# Reshaping a nanobody against a DUF2325 protein

The target is a DUF2325 domain-containing protein from unclassified Sorangiineae, and the sequence shown may be just one domain of it. The site is a helix near its C-terminus, together with neighbouring strands and loops.

Target sequence: MIKKPRVVFVGGVERVERSLKASGEELGVDVDVHAGHMQGNAGTRLAALVRRADLVILVTGVNSHNAVQTAKKEAARNGTPLQIMKFCGAAVARALIAEVARGAAAA

Starting nanobody, 121 residues: QVQLVESGGGLVQAGGSLRLSCAASGFTENTLSMHWYRQAPGKEREWVAAIYLLIERIHYADSVKGRFTISRDNAKNTVYLQMNSLKPEDTAVYYCNVLAVSEDEPGPTYWGQGTQVTVSS

In silico complex, binder last:
């Protein structure tokens, strides 16, 4: 039995975070969103989110170099799958969540 | 531009084996999952097996578990279906299906032309 998968989006989708979390809730996927900003304790939060994730979606076209490198480093340390995309609109993000849900479900 | 080409089908006696291949070319999108479906004459298309790439999961239909194995060659963007212990009820056209995503849009889904598998008793 596969536990509820957790997907973290880094950058690109912060304006639709509530909608993506709702989509995930309907499909049995936990969704976290990090805006990609690294000021204050935001970098520590990014590392924590990546550490607990089953999949990280890293949107490089809208992230700082520091956020991208932090996400890559943490994903590599944890062996967490990392999908890199230059851009990721809301419809694409929802499609990724749906695909994760399908892959996690029993056949 | 995008093409999926299935191969490896043929005529085989019950109990035999075949290995199907699905070669994908022309992709510029990210592939999310790769699937095998089959359709026997007069029946609806039936899902057989899938590889979900994002979370690295493989699933099979109950009717083929233990007999069929799906695998992928990442370097060649090719998916395989190893079919062992074949039965007459496995007779069908087998189709490869790829779900992809571009940076701007969900989908598209691509289908191959199919390859015939015939299992004689």
């Amino acid at each position: 039995m596969i536990k509820k998968p957790r997907v973290v989006f880094v950058g690109g989708v912060e304006r639709v975070e509530r909608s993506l979390k709702a989509s995930g809730e309907e499909l049995g996927v936990d969704v976290d969103v990090h805006a990609g900003h690294m000021q204050g304790n935001a970098g520590t939060r990014l590392a924590a989110l990546v550490r607990r994730a089953d999949l990280v979606i890293l949107v490089t076209g809208v992230n700082s170099h520091n956020a991208v490198q932090t996400a890559k480093k943490e994903a590599a340390r944890n062996g967490t799958p990392l999908q890199i995309m230059k851009f990721c609109g809301a419809a694409v993000a929802r499609a990724l969540i749906a695909e994760v849900a399908r892959g996690a479900a029993a056949a | 531009q995008v093409q999926l080409v299935e191969s490896g089908g043929g005529l085989v006696q019950a109990g035999g084996s075949l290995r199907l291949s699905c070669a994908a070319s022309g992709f510029t999108e990210n592939t999310l999952s790769m699937h095998w479906y089959r359709q026997a004459p007069g029946k609806e298309r039936e899902w057989v097996a899938a590889i979900y790439l994002l979370i690295e999961r493989i699933h099979y239909a109950d009717s083929v578990k233990g007999r069929f194995t799906i695998s992928r060659d990442n370097a060649k963007n090719t998916v395989y279906l190893q079919m062992n212990s074949l039965k007459p009820e496995d007779t069908a056209v087998y189709y490869c299906n790829v779900l992809a995503v571009s940076e701007d849009e969900p989908g598209p889904t691509y289908w191959g032309q199919g390859t015939q598998v015939t299992v004689s008793s």

Numbering runs sequentially along each chain and follows no antibody scheme. All structures and binding effects here are computed, not measured, and may be mistaken. Each step makes swaps in the template, the best design so far, and is judged against it. Because swaps come in pairs, an outcome belongs to both together.

## Step 1

Should a variant with S33Q and Y52R bind better or worse than the template?

Prediction: Far worse, with no reliable binding pose. In the template, CDR1 Ser33 hydrogen-bonds to target Glu99, while CDR2 Tyr52 rests against target Glu99, Arg102 and Gly103. Glutamine may be too long for the serine's place, and arginine could be repelled by Arg102.

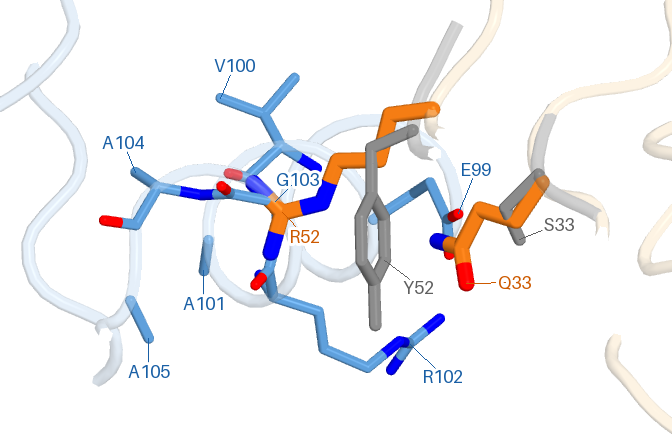
S33Q and Y52R on the template's pose near target Glu99, Arg102 and Gly103, with old side chains gray, new ones orange and target residues blue. Only one of the repeated predictions is pictured each time, with dashes for its possible hydrogen bonds; some don't hold up in repeat predictions, and the text doesn't count them.

## Step 2

Is the pair L99P and E105I affinity-enhancing, affinity-reducing or neutral?

Prediction: Strongly affinity-reducing, and the complex becomes uncertain. Both positions lie in CDR3, where Leu99 only grazes target Glu99 and Arg102, and Glu105 brushes target Val92. Such light contacts do not explain the loss, though proline might distort the base of the loop.

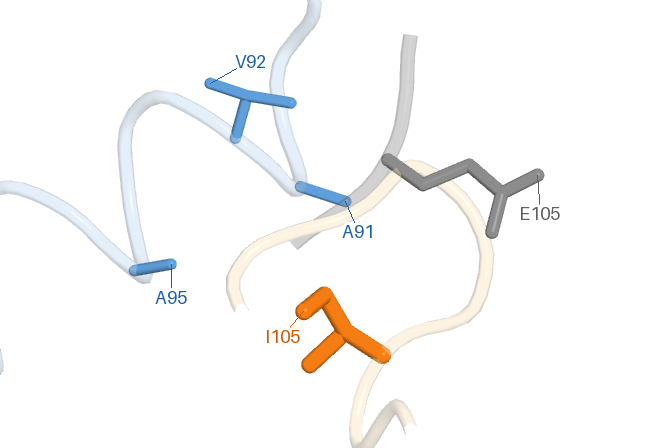
E105I on the template's pose, with target Ala91, Val92 and Ala95.

## Step 3

How would binding shift if the nanobody took on N30K and Y52H?

Prediction: It would probably strengthen. CDR1 Lys30 keeps the hydrogen bond that Asn30 makes to target Gln83. His52 still lies against target Arg102 and Gly103, and now hydrogen-bonds to target Glu99 where tyrosine simply leans on it. Binder Ile55 also gains contact with target Leu55. The added polar bond may help, but its share is unknown. Both swaps enter the template.

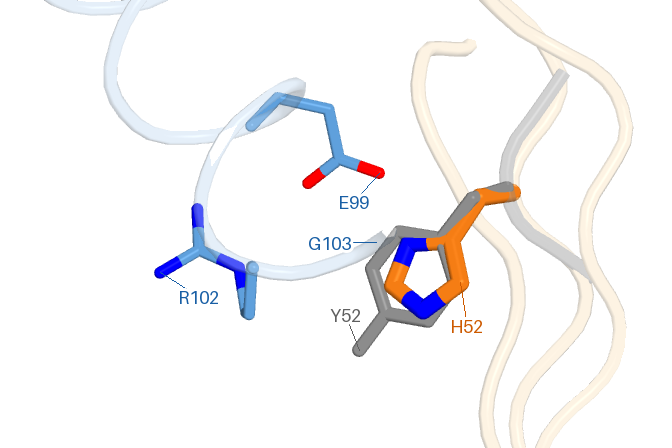
Y52H with target Glu99, Arg102 and Gly103.

## Step 4

Is complex formation favoured or disfavoured by S33N and E105Q?

Prediction: Heavily disfavoured, with no dependable placement on the target. Glutamine removes a charge from binder position 105, which hardly meets target Val92. Asparagine replaces the serine bonded to target Glu99. An amide can also donate a hydrogen bond, so size or geometry may be the difficulty.

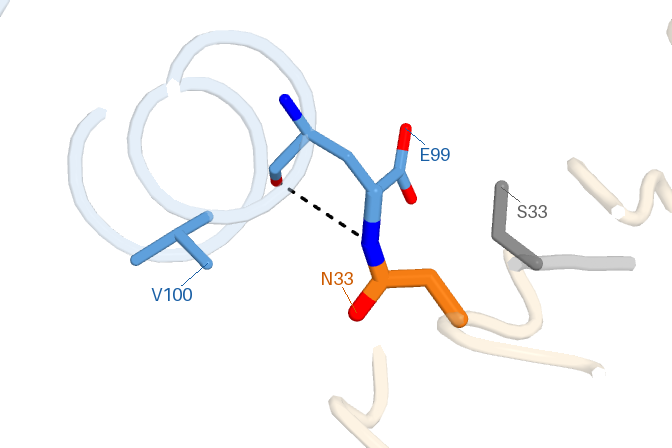
S33N with target Glu99 and Val100.

## Step 5

Would a version carrying H52F and I55V bind better or worse?

Prediction: Much worse, and no clear pose emerges. Phenylalanine cannot make the hydrogen bond from His52 to target Glu99. Valine shortens CDR2 Ile55, which sits against target Asp54, Leu55 and Val100. Either loss could loosen the loop's hold.

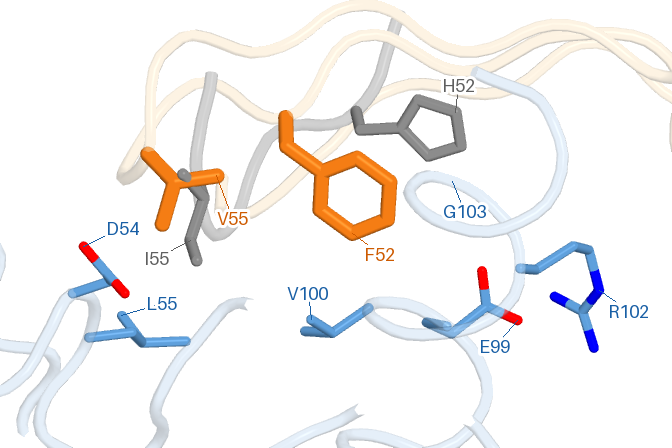
H52F and I55V with target Asp54, Leu55, Glu99, Val100, Arg102 and Gly103.

## Step 6

Do R57E and L99G enhance affinity, reduce it or leave it alone?

Prediction: They reduce it sharply, leaving the docking unresolved. CDR2 Arg57 only skims target Gly103, and binder Leu99 is similarly peripheral, so direct contacts say little. Charge reversal in CDR2 or added flexibility at the base of CDR3 might be responsible.

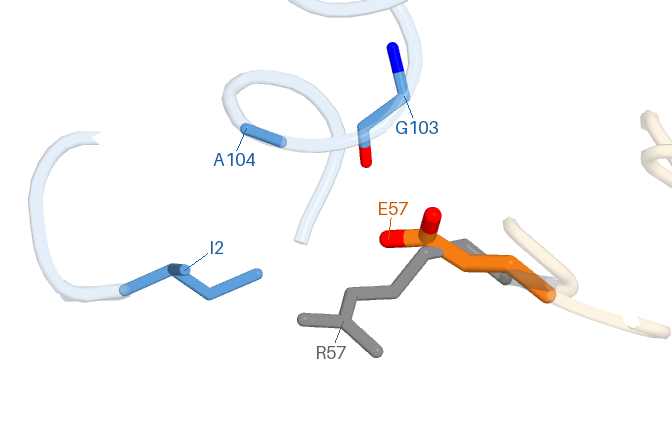
R57E on the template's pose, with target Ile2, Gly103 and Ala104.

## Step 7

What would L32I and S33K do to binding?

Prediction: It would likely weaken greatly, with no settled pose. CDR1 Leu32 nestles against target Leu96 and Glu99, and isoleucine's earlier branching may fit less well. Lysine could in principle pair with target Glu99, but may be too long for a spot where serine already reaches it.

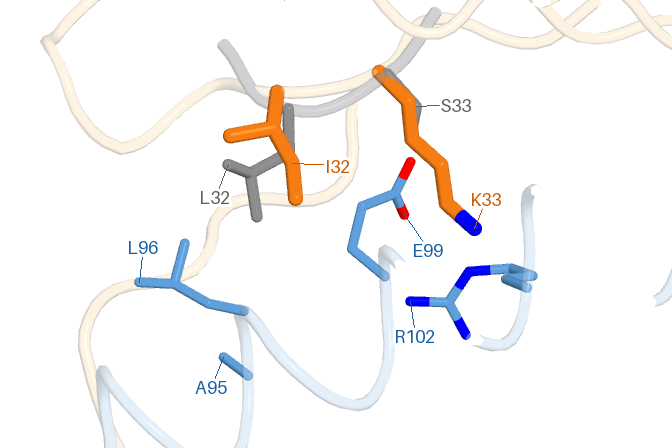
L32I and S33K on the template's pose, with target Ala95, Leu96, Glu99 and Arg102.

## Step 8

Do K30Q and P106Y favour or disfavour the complex?

Prediction: They strongly disfavour it, and the binder finds no convincing position. Lys30 hydrogen-bonds to target Gln83, a role glutamine could plausibly fill. CDR3 Pro106 sits on target Ala91, and tyrosine there adds bulk while removing a backbone restraint that may shape the loop.

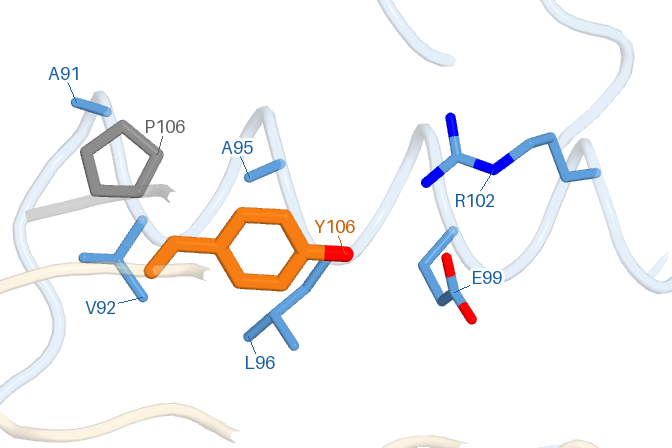
P106Y with target Ala91, Val92, Ala95 and Leu96.

## Step 9

With H59R and P106Q, is binding expected to improve or drop?

Prediction: It drops steeply, with no trustworthy pose. CDR2 His59 hydrogen-bonds to the backbone of target Gly103 and Ala107 and lies against Ala106. The longer arginine may overshoot this end of the helix. Glutamine, meanwhile, gives up proline's compact, nonpolar contact with target Ala91.

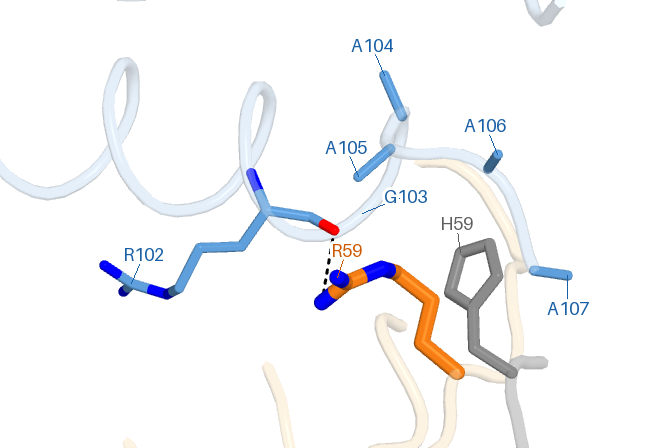
H59R with target residues Arg102 through Ala107.

## Step 10

How should E56R with E103D be classed: affinity-enhancing, affinity-reducing or neutral?

Prediction: Affinity-enhancing. CDR2 Glu56 has no lasting contact, whereas Arg56 reaches target Pro81. CDR3 Asp103 keeps the glutamate's hydrogen bond to the backbone of target Lys86 and its packing against Lys86 and Phe87. The new reach and the shorter, less flexible acid may both help.

Elsewhere, binder His59 gains a hydrogen bond to the backbone of target Ala105 but leaves Ala106. Binder Lys30 loses its bond to target Gln83, and binder Leu54 parts from target Leu96. Both swaps are carried forward.

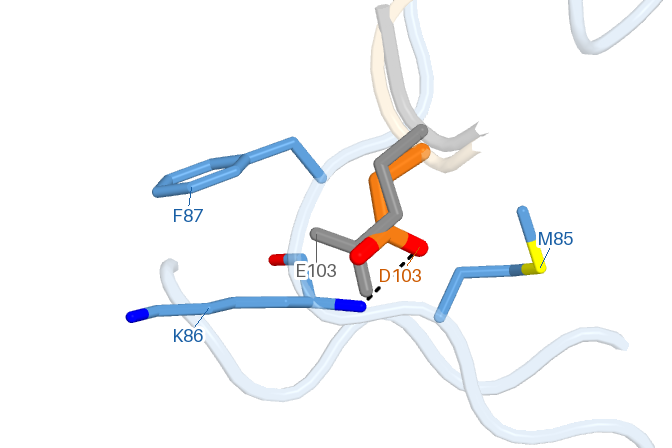
E103D with target Met85, Lys86 and Phe87.

## Step 11

Which way would binding move with L32K and S102V?

Prediction: It would probably weaken a great deal, and the pose is undetermined. Lysine puts a charge where binder Leu32 meets the hydrophobic target Leu96, a cost that nearby target Glu99 may not repay. CDR3 Ser102 has only glancing contact with target Met85 and Val92, so valine's part is unclear.

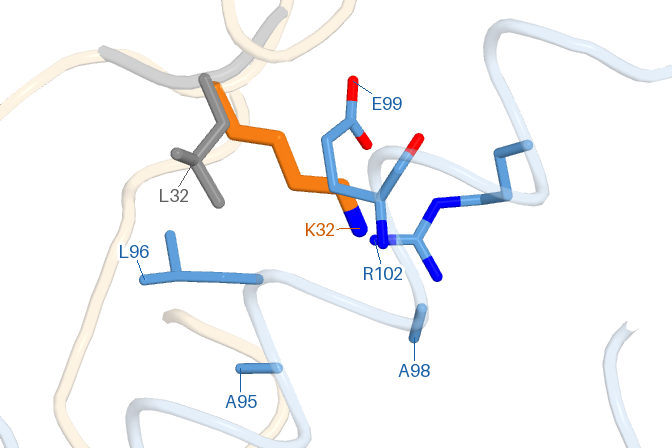
L32K on the template's pose, with target Ala95, Leu96, Glu99 and Arg102.

## Step 12

Is association with the target favoured or disfavoured by H52Y and L99K?

Prediction: Favoured. The restored Tyr52 gives up histidine's hydrogen bond and lies against target Glu99, Arg102 and Gly103. Binder Lys99, replacing a leucine with little contact, brings its positive charge close to target Arg102, which would normally be unhelpful.

Binder Leu54 gains contact with target Val100, and binder His59 trades its bond to target Ala105 for packing on Ala106. Improved packing may outweigh the repulsion. Both swaps join the template.

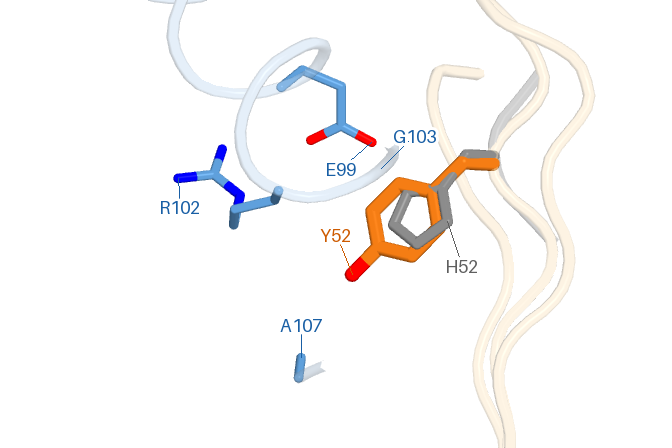
H52Y with target Glu99, Arg102, Gly103 and Ala107.

## Step 13

Is a design with L32F and I55A likely to bind better or worse?

Prediction: Far worse, without a credible pose. Phenylalanine may crowd target Leu96 and Glu99, where binder Leu32 fits. Alanine removes most of the side chain that binder Ile55 lays across target Val100, Gly103 and Ala104.

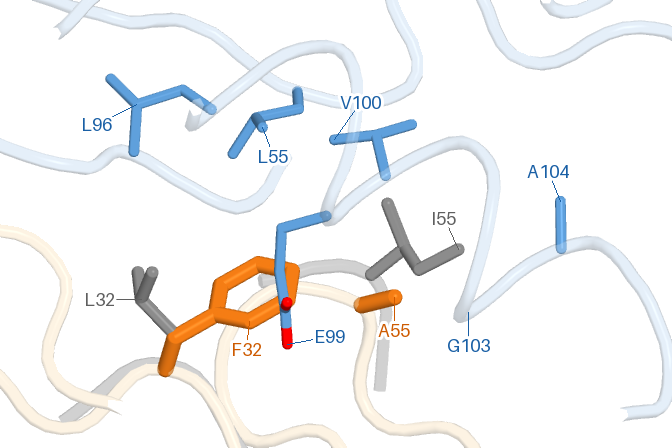
L32F and I55A on the template's pose, with target Leu96, Glu99, Val100, Gly103 and Ala104.

## Step 14

Are K30I and Y52H together affinity-enhancing, affinity-reducing or neutral?

Prediction: Affinity-reducing. Ile30 keeps lysine's contact with target Met85 and adds Gln83, while His52 again hydrogen-bonds to target Glu99. However, binder Leu54 loses its packing on target Glu99 and Val100, which may cost more than these gains. Y52H also appears in the predicted improvement of step 3, so its value may depend on the accompanying residues.

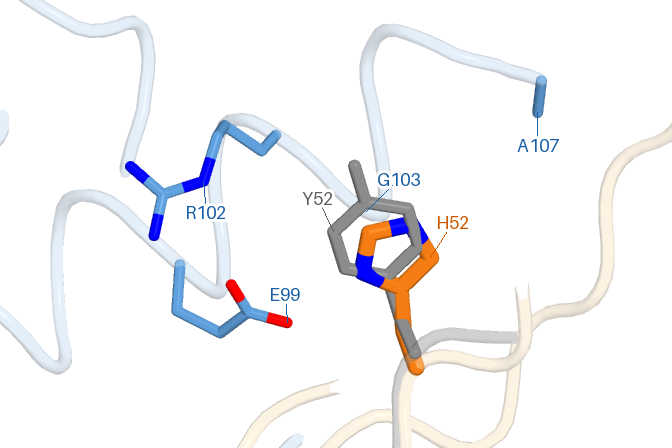
Y52H with target Glu99, Arg102, Gly103 and Ala107.

## Step 15

How would binding respond to T31I and K99E?

Prediction: It would likely weaken. CDR1 position 31 makes no persistent contact as either threonine or isoleucine. Glutamate at binder position 99 ends the like-charge pairing with target Arg102, but forms no salt bridge and only brushes the target's own Glu99, another acid. Binder Leu54 again loses target Val100, a possible reason for the decline.

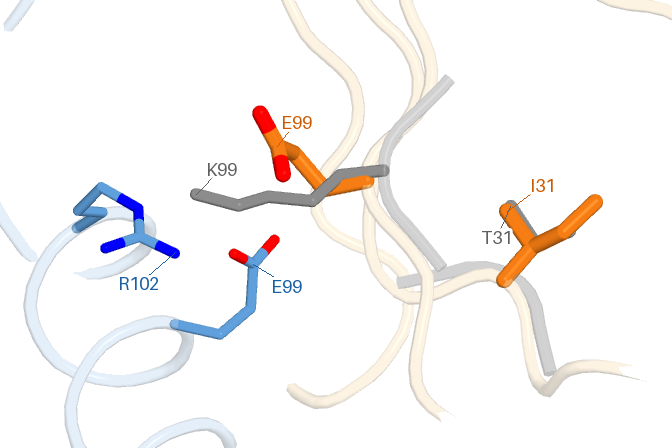
K99E and T31I with target Glu99 and Arg102.

## Step 16

Is complex formation helped or hindered by I55D and E105R?

Prediction: Severely hindered, with no well-defined pose. Aspartate replaces binder Ile55 on the nonpolar patch of target Val100, Gly103 and Ala104, where shedding water from a charge is probably costly. Arginine reverses the charge of binder Glu105, whose faint contact with target Val92 offers little explanation.

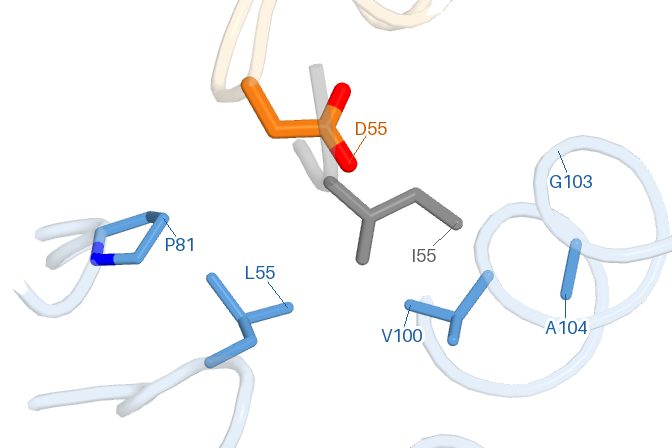
I55D on the template's pose, with target Leu55, Val100, Gly103 and Ala104.

## Step 17

Should the S33D and R56G variant bind better or worse than the template?

Prediction: Much worse, and its placement cannot be pinned down. Aspartate sets a negative charge where binder Ser33 hydrogen-bonds to target Glu99, inviting repulsion. Glycine removes the side chain through which binder Arg56 reaches target Pro81.

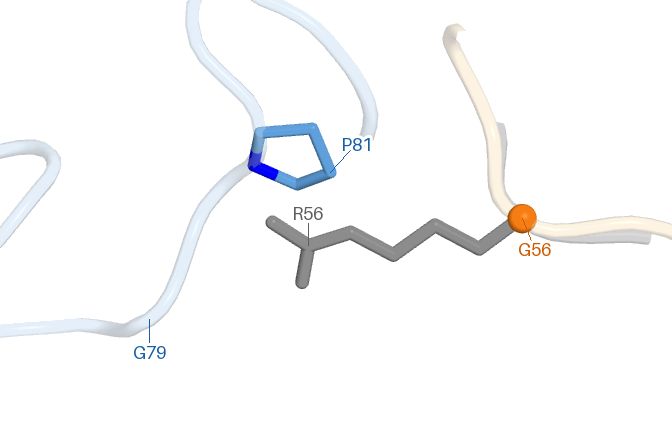
R56G on the template's pose, with target Gly79 and Pro81.

## The resulting design

The best design is the template from step 12. It differs from the start by N30K, E56R, L99K and E103D, with position 52 back to tyrosine. It is predicted to bind far better than the starting nanobody, though confidence in its modelled interface is only moderate.

Final sequence: QVQLVESGGGLVQAGGSLRLSCAASGFTEKTLSMHWYRQAPGKEREWVAAIYLLIRRIHYADSVKGRFTISRDNAKNTVYLQMNSLKPEDTAVYYCNVKAVSDDEPGPTYWGQGTQVTVSS

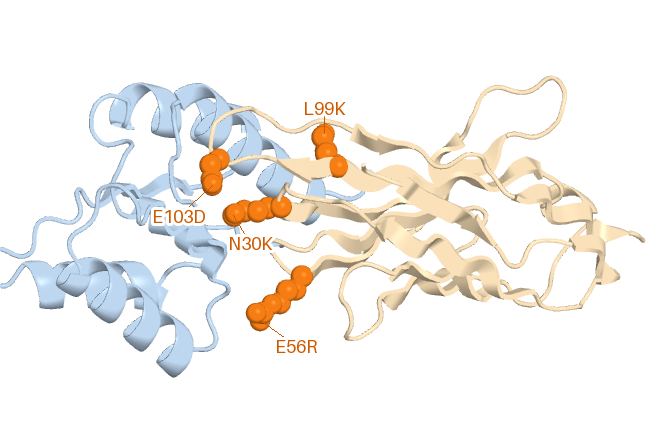
The whole final complex, with the target pale blue, the binder pale orange and side chains that differ from the start as orange spheres.

## What this target wants

The predictions favour close packing along the target helix, anchored at its Glu99. On the binder, that means a small hydrogen-bonding Ser33 facing Glu99, Leu32 against Leu96, and the aliphatic Leu54 and Ile55 around Val100. Position 52 suits a ring with a polar group, either tyrosine or histidine depending on context. His59 holds the backbone at the helix's end, and the compact Pro106 rests on target Ala91.

Around this core, the favoured design places Lys30 on target Met85, Arg56 on target Pro81 and Asp103 at the backbone of target Lys86. It also accommodates Lys99 despite the nearby target Arg102.

The predictions argue against larger or charged residues at binder position 33, smaller or acidic ones at 55, and replacing Leu32, His59 or Pro106. They also warn against proline or glycine at binder position 99, and against changing Glu105 despite its light contact. Each warning rests on paired swaps, so none convicts a single residue. Finally, an added hydrogen bond or a relieved charge clash appears not to pay when binder Leu54 loses its hold on target Val100.